Residue by Residue: A Minibinder on Peptide Deformylase

The target is peptide deformylase from a Paracoccaceae bacterium, a member of the enzyme family that removes the formyl group from the first methionine of newly made bacterial proteins. The sequence used here may be one domain of it.

Target sequence: MTVRRILYYPNPALRKEAKLISKITRETRHLARDMLDTMYDAGGIGLAAPQIGVNLQMFTMDCGNEDEPARVFINPTIIDSSEETETAQEGCLSFPEQYVDIERPFHCSVRYRNLVGKIVKESFEGLEARCVQHEIDHLKGKLFIDHVSILQRNILLHNLKKLLAERQVRGPKFQRS

The binder is a 67-residue minibinder with three helices.

Starting binder sequence: MSLEELLLDDDDDDDDEEIRRRLRYYRAYREFLIAQRRRYEANGREFRESREFRELYEAFLERFRRR

Folding the sequences together gives this model.
């Protein structure tokens, strides 16, 4: 079990469409364990496998709902979404310290496999709906910057480039122990 | 399956001390996450990934590492 390195934009792995997981194996469970470990180590509420360089359809989520455990989603598909939307701030572990408001459906329903291989249909709203839509985008090679204007995107990417250059010069500010 | 079940349902010979250390962190982070969501919602604020949340997380991490 290992904390994996999170890839930063513009790493090309973030733009690949992820492949289906055909069988849930010991390796699949190890990946899920590493992704949960990596998500928690980075202080995130969601993580998609492409963000650690794994081109497979898996993401993890823990939005701090005390009634729900941390979740693993395998081969997820949005099967329904509301016309009602909400605009709220999003961040992404692949865009450190960057935050932008994004409009998304307030409700969605997702079909996915859990770690024991069962097909689950589940409905989400609010923060959880936002998170699953964000993470499923990753599996399609879509990034949250794709949802904003060209001007907002350029400002965000300029700030990101500056931050990453500073981290490279200053060293271990982003180091995981 | 929970993270704890996933960690405990491991067929390799992982070090039991390492597993216990990771479980302590996961429980602490999850408690932190639940507490922050409650605090935001109690104040009529939406809980989201934000600069404020990131700063709170970094403070939590520093405190956890000291112990």
């Amino acid at each position: 079990m290992t904390v994996r390195r999170i890839l930063y934009y513009p790493n090309p792995a973030l733009r690949k469409e992820a492949k289906l997981i055909s069988k849930i194996t010991r390796e699949t469970r190890h990946l899920a364990r590493d992704m949960l470990d990596t998500m928690y180590d980075a202080g995130g509420i969601g993580l998609a496998a492409p963000q650690i360089g794994v081109n497979l359809q898996m993401f993890t989520m823990d939005c701090g709902n005390e009634d729900e455990p941390a979740r693993v989603f395998i081969n997820p598909t949005i099967i329904d979404s509301s016309e009602e939307t909400e605009t709220a701030q999003e961040g992404c572990l692949s865009f450190p310290e960057q935050y932008v408001d994004i409009e998304r459906p307030f409700h969605c329903s997702v079909r996915y496999r859990n770690l024991v291989g069962k097909i689950v249909k589940e409905s989400f709203e609010g923060l959880e709906a936002r998170c699953v839509q964000h993470e499923i985008d990753h599996l399609k090679g879509k990034l949250f910057i794709d949802h904003v204007s060209i001007l907002q995107r350029n400002i965000l990417l300029h700030n990101l480039k500056k931050l990453l250059a500073e981290r490279q010069v200053r060293g271990p500010k982003f180091q995981r122990s | 399956m929970s993270l704890e079940e996933l960690l405990l349902d491991d067929d390799d010979d992982d070090d039991d001390e390492e597993i216990r250390r990771r479980l302590r962190y996961y429980r602490a982070y999850r408690e932190f996450l639940i507490a922050q969501r409650r605090r935001y919602e109690a104040n009529g604020r939406e809980f989201r990934e934000s600069r404020e949340f990131r700063e709170l997380y970094e403070a939590f991490l520093e405190r956890f590492r000291r112990r």

In the starting model, helix 2 ran through the middle of the interface. Its Y25, Y26 and Y29 lay around target residues D37, Y40 and G43, while L33, I34 and R37 reached the loop from D62 to E66. Helix 1 placed L3, L6 and L7 against a target helix that carries R29, R33, L36 and Y40. An acidic loop after helix 1 faced R26 and R33, and helix 3 offered R51, R54 and Y57 to backbone groups on the target.

The structures and the binding outcomes below were all computed from predicted interfaces; nothing has been measured. Each variant was compared with the template, meaning the best design so far, and a substitution was carried forward only if it was predicted to bind better.

1. The first variant carried R22→E. R22, on helix 2, lay against the target's M1 and formed a salt bridge with D37. With R22→E introduced, the predicted affinity of the binder for the target fell, and the template kept its arginine. E22 still touched M1, but its negative charge now sat close to the negative charge of D37. Swapping an attraction for a repulsion probably explains the loss.

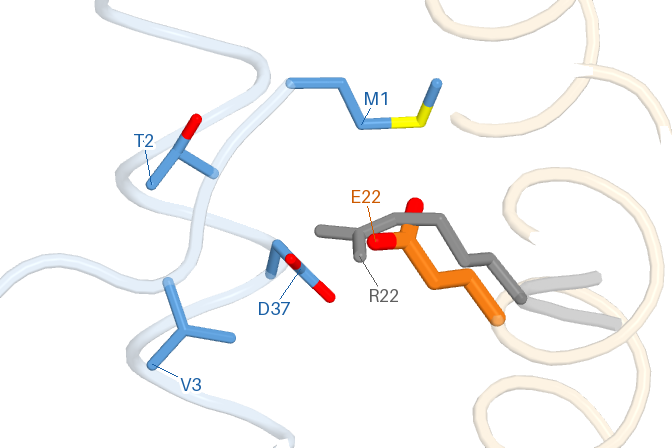
R22→E near target residues M1, V3 and D37, with the old side chain in gray, the new one in orange and the target in blue. Only one of the repeated predictions is pictured each time, with dashes for its possible hydrogen bonds; the description keeps to bonds found in a majority of the models.

2. Next came E46→V, in the loop between helices 2 and 3. E46 sat near the target's E86, two negative charges facing each other. Relative to the template, predicted binding deteriorated, so E46 stayed. V46 made no lasting contact with the target. Elsewhere, the binder's L6 lost its contact with R33, and Y29 lost its hydrogen bond to the backbone of G43. Removing a repulsion might have been expected to help, and the contacts do not clearly explain why it didn't.

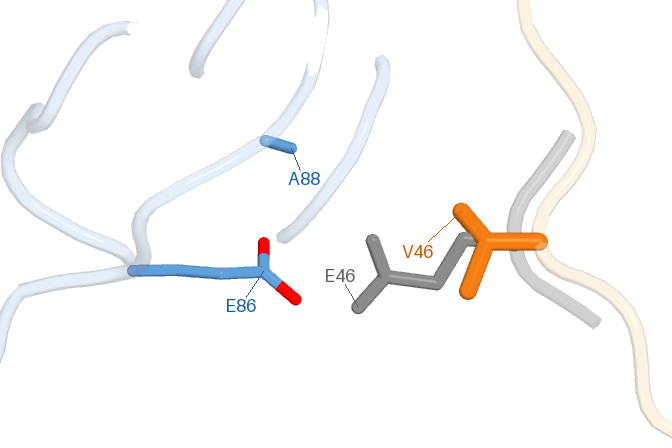
E46→V near target residues E86 and A88.

3. R30→T changed the middle of helix 2. R30 formed a salt bridge with the target's D62, and its side chain also hydrogen-bonded to the backbone of N65 and E68. Relative to the template, R30→T made the binder a far poorer predicted binder of the target, and R30 was retained. The model no longer placed the complex with confidence, so T30's contacts can't be read. Threonine is short and uncharged, so it could not replace the salt bridge, which is a likely part of the loss.

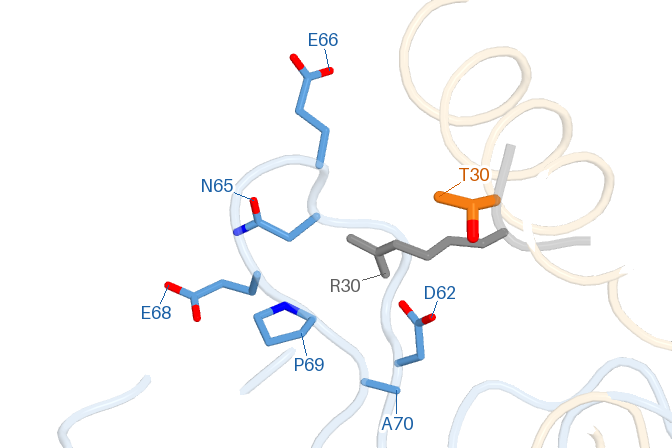
R30→T laid onto the earlier design's pose, near target residues D62, N65, E66 and E68.

4. R22→M returned to the helix 2 position that contacts M1 and D37, this time with a long, uncharged side chain. With it introduced, the predicted affinity fell sharply, and the arginine stayed in the template. Again the model gave no reliable placement of the complex, so there are no new contacts to describe. Methionine can't form a salt bridge with D37. Taken with the glutamate variant, this suggests that the positive charge matters here.

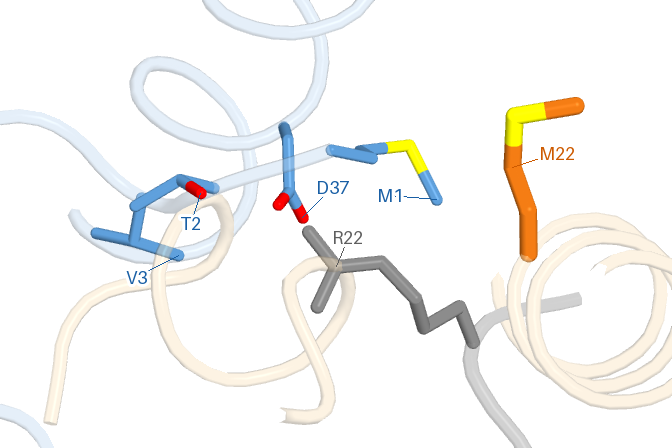
R22→M laid onto the earlier design's pose, near target residues M1, V3 and D37.

5. R37→K kept a positive charge near the end of helix 2. R37 lay against G64, hydrogen-bonded through its side chain to the backbone of C63, and formed a salt bridge with E128. Relative to the template, predicted binding deteriorated, and R37 was kept. K37 rested on G64 and N65 but had neither the hydrogen bond nor the salt bridge. Losing those two polar contacts is the likely reason, which implies that charge alone was not enough.

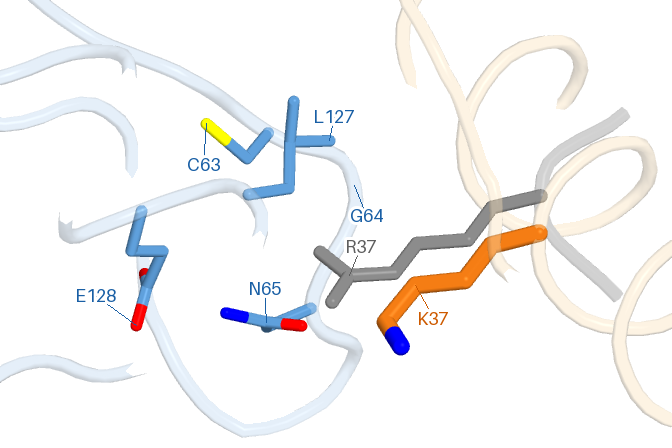
R37→K near target residues C63, G64, N65 and E128.

6. L33→K put a charged side chain on helix 2 where a greasy one had been. L33 nestled among I45, D62, C63 and G64 of the target's loops. Relative to the template, L33→K made the binder a poorer predicted binder, and the leucine remained. K33 hydrogen-bonded to the backbone of G44 and D62 and touched Y40, but it no longer filled the space beside I45 and C63. Nearby, Y25 lost its contacts with Y40. The new polar contacts probably did not repay the lost hydrophobic ones.

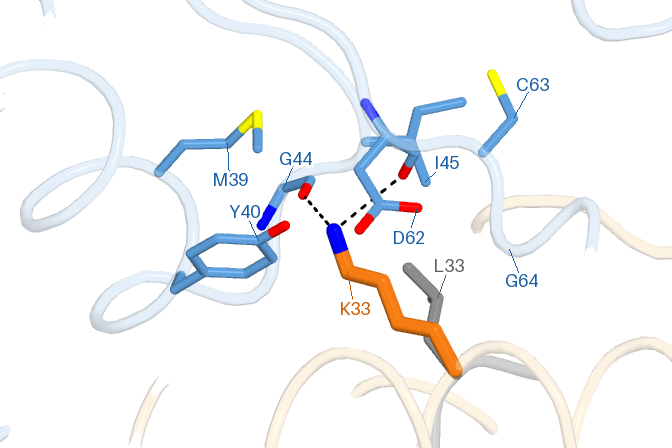
L33→K near target residues Y40, G44, I45, D62, C63 and G64.

7. Y26→A cut a large aromatic side chain on helix 2 down to a methyl group. Y26 hydrogen-bonded to D37 and lay against both D37 and Y40. With Y26→A introduced, the predicted affinity of the binder for the target rose by a large margin, and A26 became part of the template. A26 touched only Y40. Around it, the binder's L7 gained contact with L36 and L23 gained contact with M1, while L3 lost L36. The smaller side chain may have let the helices settle differently, though the contacts alone don't account for so large a gain.

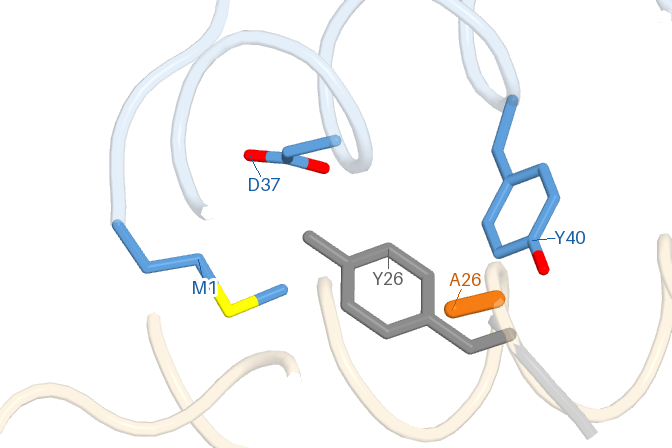
Y26→A near target residues M1, D37 and Y40.

8. L7→Y was built on that new template. L7, on helix 1, now sat against M1 and L36 of the target. Relative to the template, predicted binding improved, and Y7 was carried forward along with A26. Y7 kept M1, gave up L36, and both touched and hydrogen-bonded to D37. Tyrosine pairs an aromatic ring with a polar hydroxyl, which plausibly suits a spot where a greasy methionine lies close to an acid.

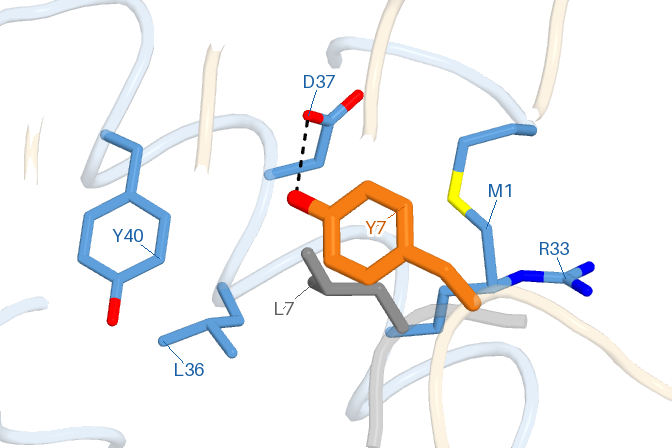
L7→Y near target residues M1, R33, L36 and D37.

9. E49→T altered the loop just before helix 3. E49 touched I45 and G91 and hydrogen-bonded through its side chain to the backbone of G91. Relative to the template, E49→T made the binder a poorer predicted binder, so E49 stayed. T49 still reached I45 but lost both contacts with G91. Threonine's shorter side chain is the likely cause.

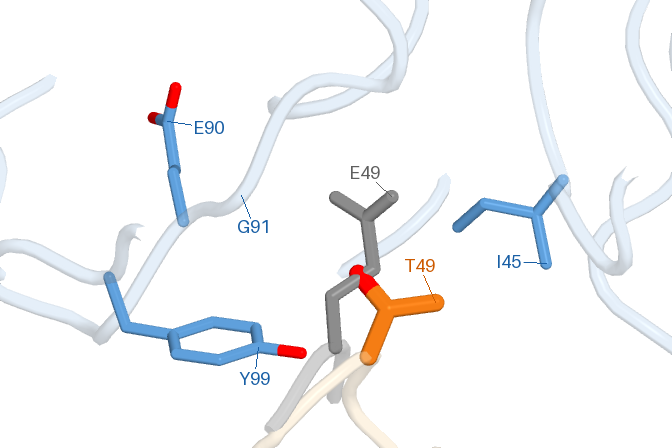
E49→T near target residues I45, E90, G91 and Y99.

10. S50→F placed a bulky aromatic ring one residue further along the same loop. S50 had only a slight contact with Q89 and Y99. With S50→F introduced, the predicted affinity fell steeply, and the serine was kept. F50 actually touched more of the target, reaching I45, E90, G91 and Y99. But E49 lost I45, L33 lost C63, and Y25 lost its hydrogen bond to the backbone of Y40. The large ring may have displaced neighbors that were already well placed.

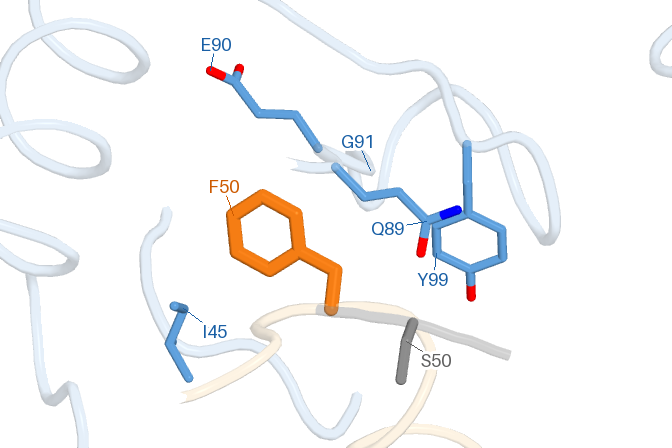
S50→F near target residues I45, Q89, E90, G91 and Y99.

11. R37→F revisited the end of helix 2, where R37 held the backbone of C63, the surface of G64 and the charge of E128. Relative to the template, predicted binding deteriorated badly, and R37 was retained. F37 lay against G64 and N65, much as the lysine had, again without the hydrogen bond or the salt bridge. Neighboring L33 also lost I45, C63 and G64. Phenylalanine has no charge to offer E128, which probably contributed.

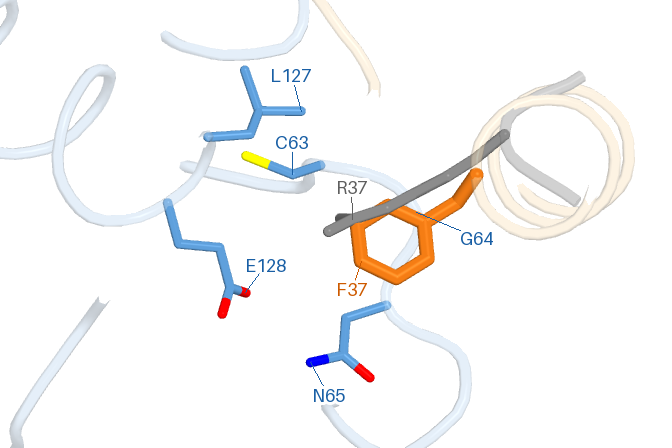
R37→F near target residues C63, G64, N65 and E128.

12. D14→Y changed the acidic loop. D14 formed a salt bridge with the target's R33. Relative to the template, D14→Y made the binder a roughly equivalent predicted binder, and with no gain to carry forward, D14 stayed. Y14 had no lasting contact with the target. D12, another acid in the loop, also pairs with R33, so the charge lost at position 14 may have been partly redundant.

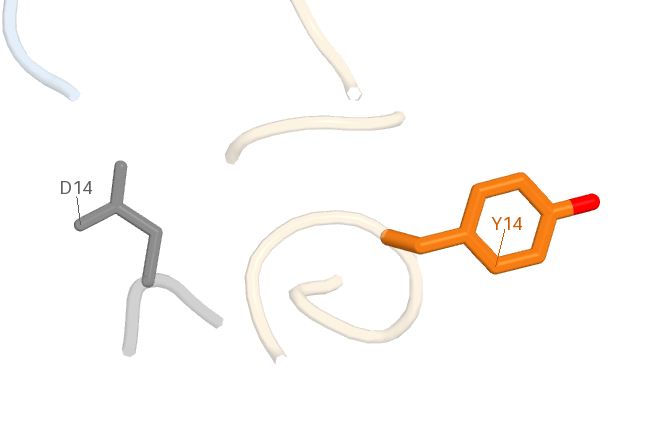
D14→Y with the old binder laid onto the new pose, where no target residue is close enough to be drawn.

13. I34→V trimmed a single carbon from a helix 2 side chain that rested on G64 and E66. With I34→V introduced, the predicted affinity held about steady, and the template kept isoleucine. V34 touched the same two residues. The two side chains are similar in shape and equally greasy, so a near-tie is unsurprising.

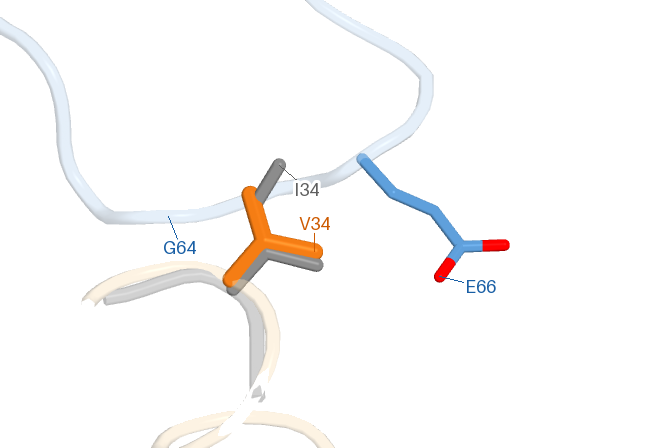
I34→V near target residues G64 and E66.

14. Y7→H tested the helix 1 position again. Y7 lay against M1 and D37 and hydrogen-bonded to D37. Relative to the template, predicted binding deteriorated, and the tyrosine stayed. H7 touched M1 and R33 but had lost D37 altogether. The binder's R22 also lost its salt bridge with D41. The missing hydrogen bond to D37 is a likely part of the cause.

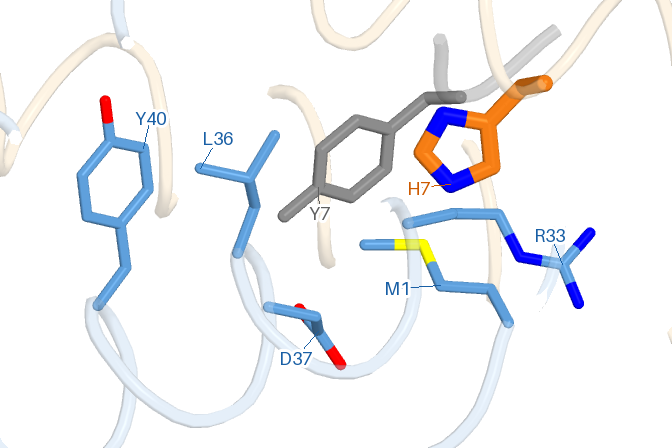
Y7→H near target residues M1, R33, L36 and D37.

15. D12→P went back to the acidic loop, where D12 formed a salt bridge with R33. Relative to the template, D12→P made the binder a roughly equivalent predicted binder, and D12 was kept. P12 made no lasting contact with the target. As with D14, a second acid still within reach of R33 may have softened the loss.

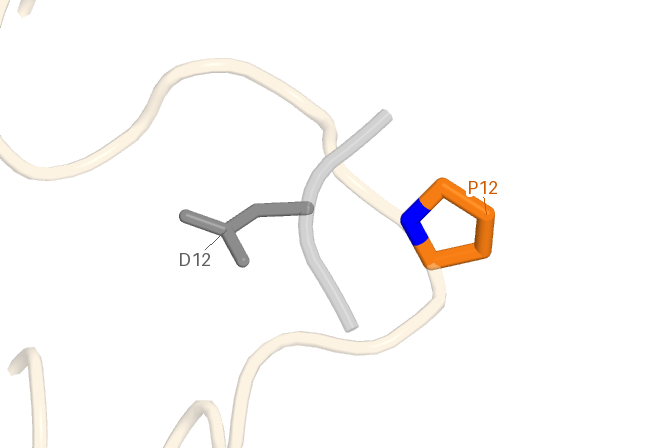
D12→P with the old binder laid onto the new pose, where no target residue is close enough to be drawn.

16. Y57→F removed one hydroxyl group from helix 3. Y57 lay against A42 and G43, and its side chain hydrogen-bonded to the backbone of D41. With Y57→F introduced, the predicted affinity held about steady, and Y57 stayed in the template. F57 kept A42 and G43 but lost the hydrogen bond. The ring's contacts, which survived, may matter more here than the hydroxyl.

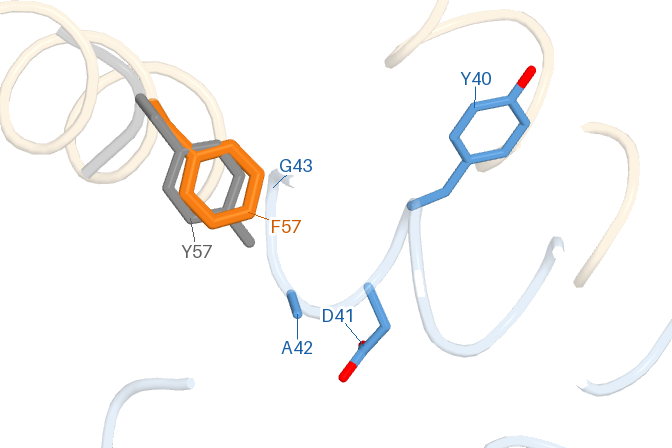
Y57→F near target residues Y40, D41, A42 and G43.

The best design overall was therefore the starting binder with two substitutions, Y26→A and L7→Y. It was predicted to bind far better than the start, with a confidently modelled interface.

Best binder sequence: MSLEELYLDDDDDDDDEEIRRRLRYARAYREFLIAQRRRYEANGREFRESREFRELYEAFLERFRRR

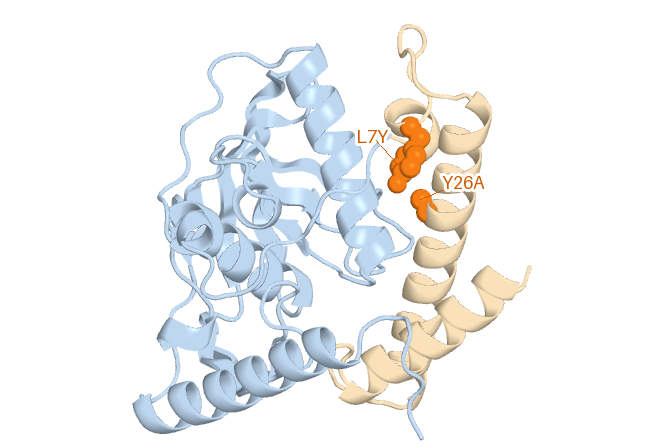
The whole complex, with the target in pale blue, the binder in pale orange and the side chains that differ from the start as orange spheres.

What do the predictions favor against this target? Helix 2 carries much of the interface. Position 22 favors arginine beside the acids D37 and D41, since neither a negative nor an uncharged side chain held up. Position 37 also favors arginine, which can reach both the backbone of C63 and the charge of E128; lysine and phenylalanine both fell short. R30 appears important beside D62, though only threonine was tried in its place. Position 33 favors a greasy side chain among I45, C63 and G64, and position 34 accepts isoleucine or valine.

Beside Y40, position 26 favored a small alanine over tyrosine, for reasons the contacts only partly show. On helix 1, position 7 favors tyrosine, which can meet both M1 and D37; leucine and histidine were each predicted to do less well.

In the loop before helix 3, the glutamate at 49 is worth keeping for its reach to G91, and a bulky ring at 50 is best avoided. E46 is also better left alone than changed to valine, despite the nearby E86. The acids at 12 and 14 each tolerated replacement singly, but losing both at once was never tested. At 57, an aromatic ring seems to be enough, with or without its hydroxyl.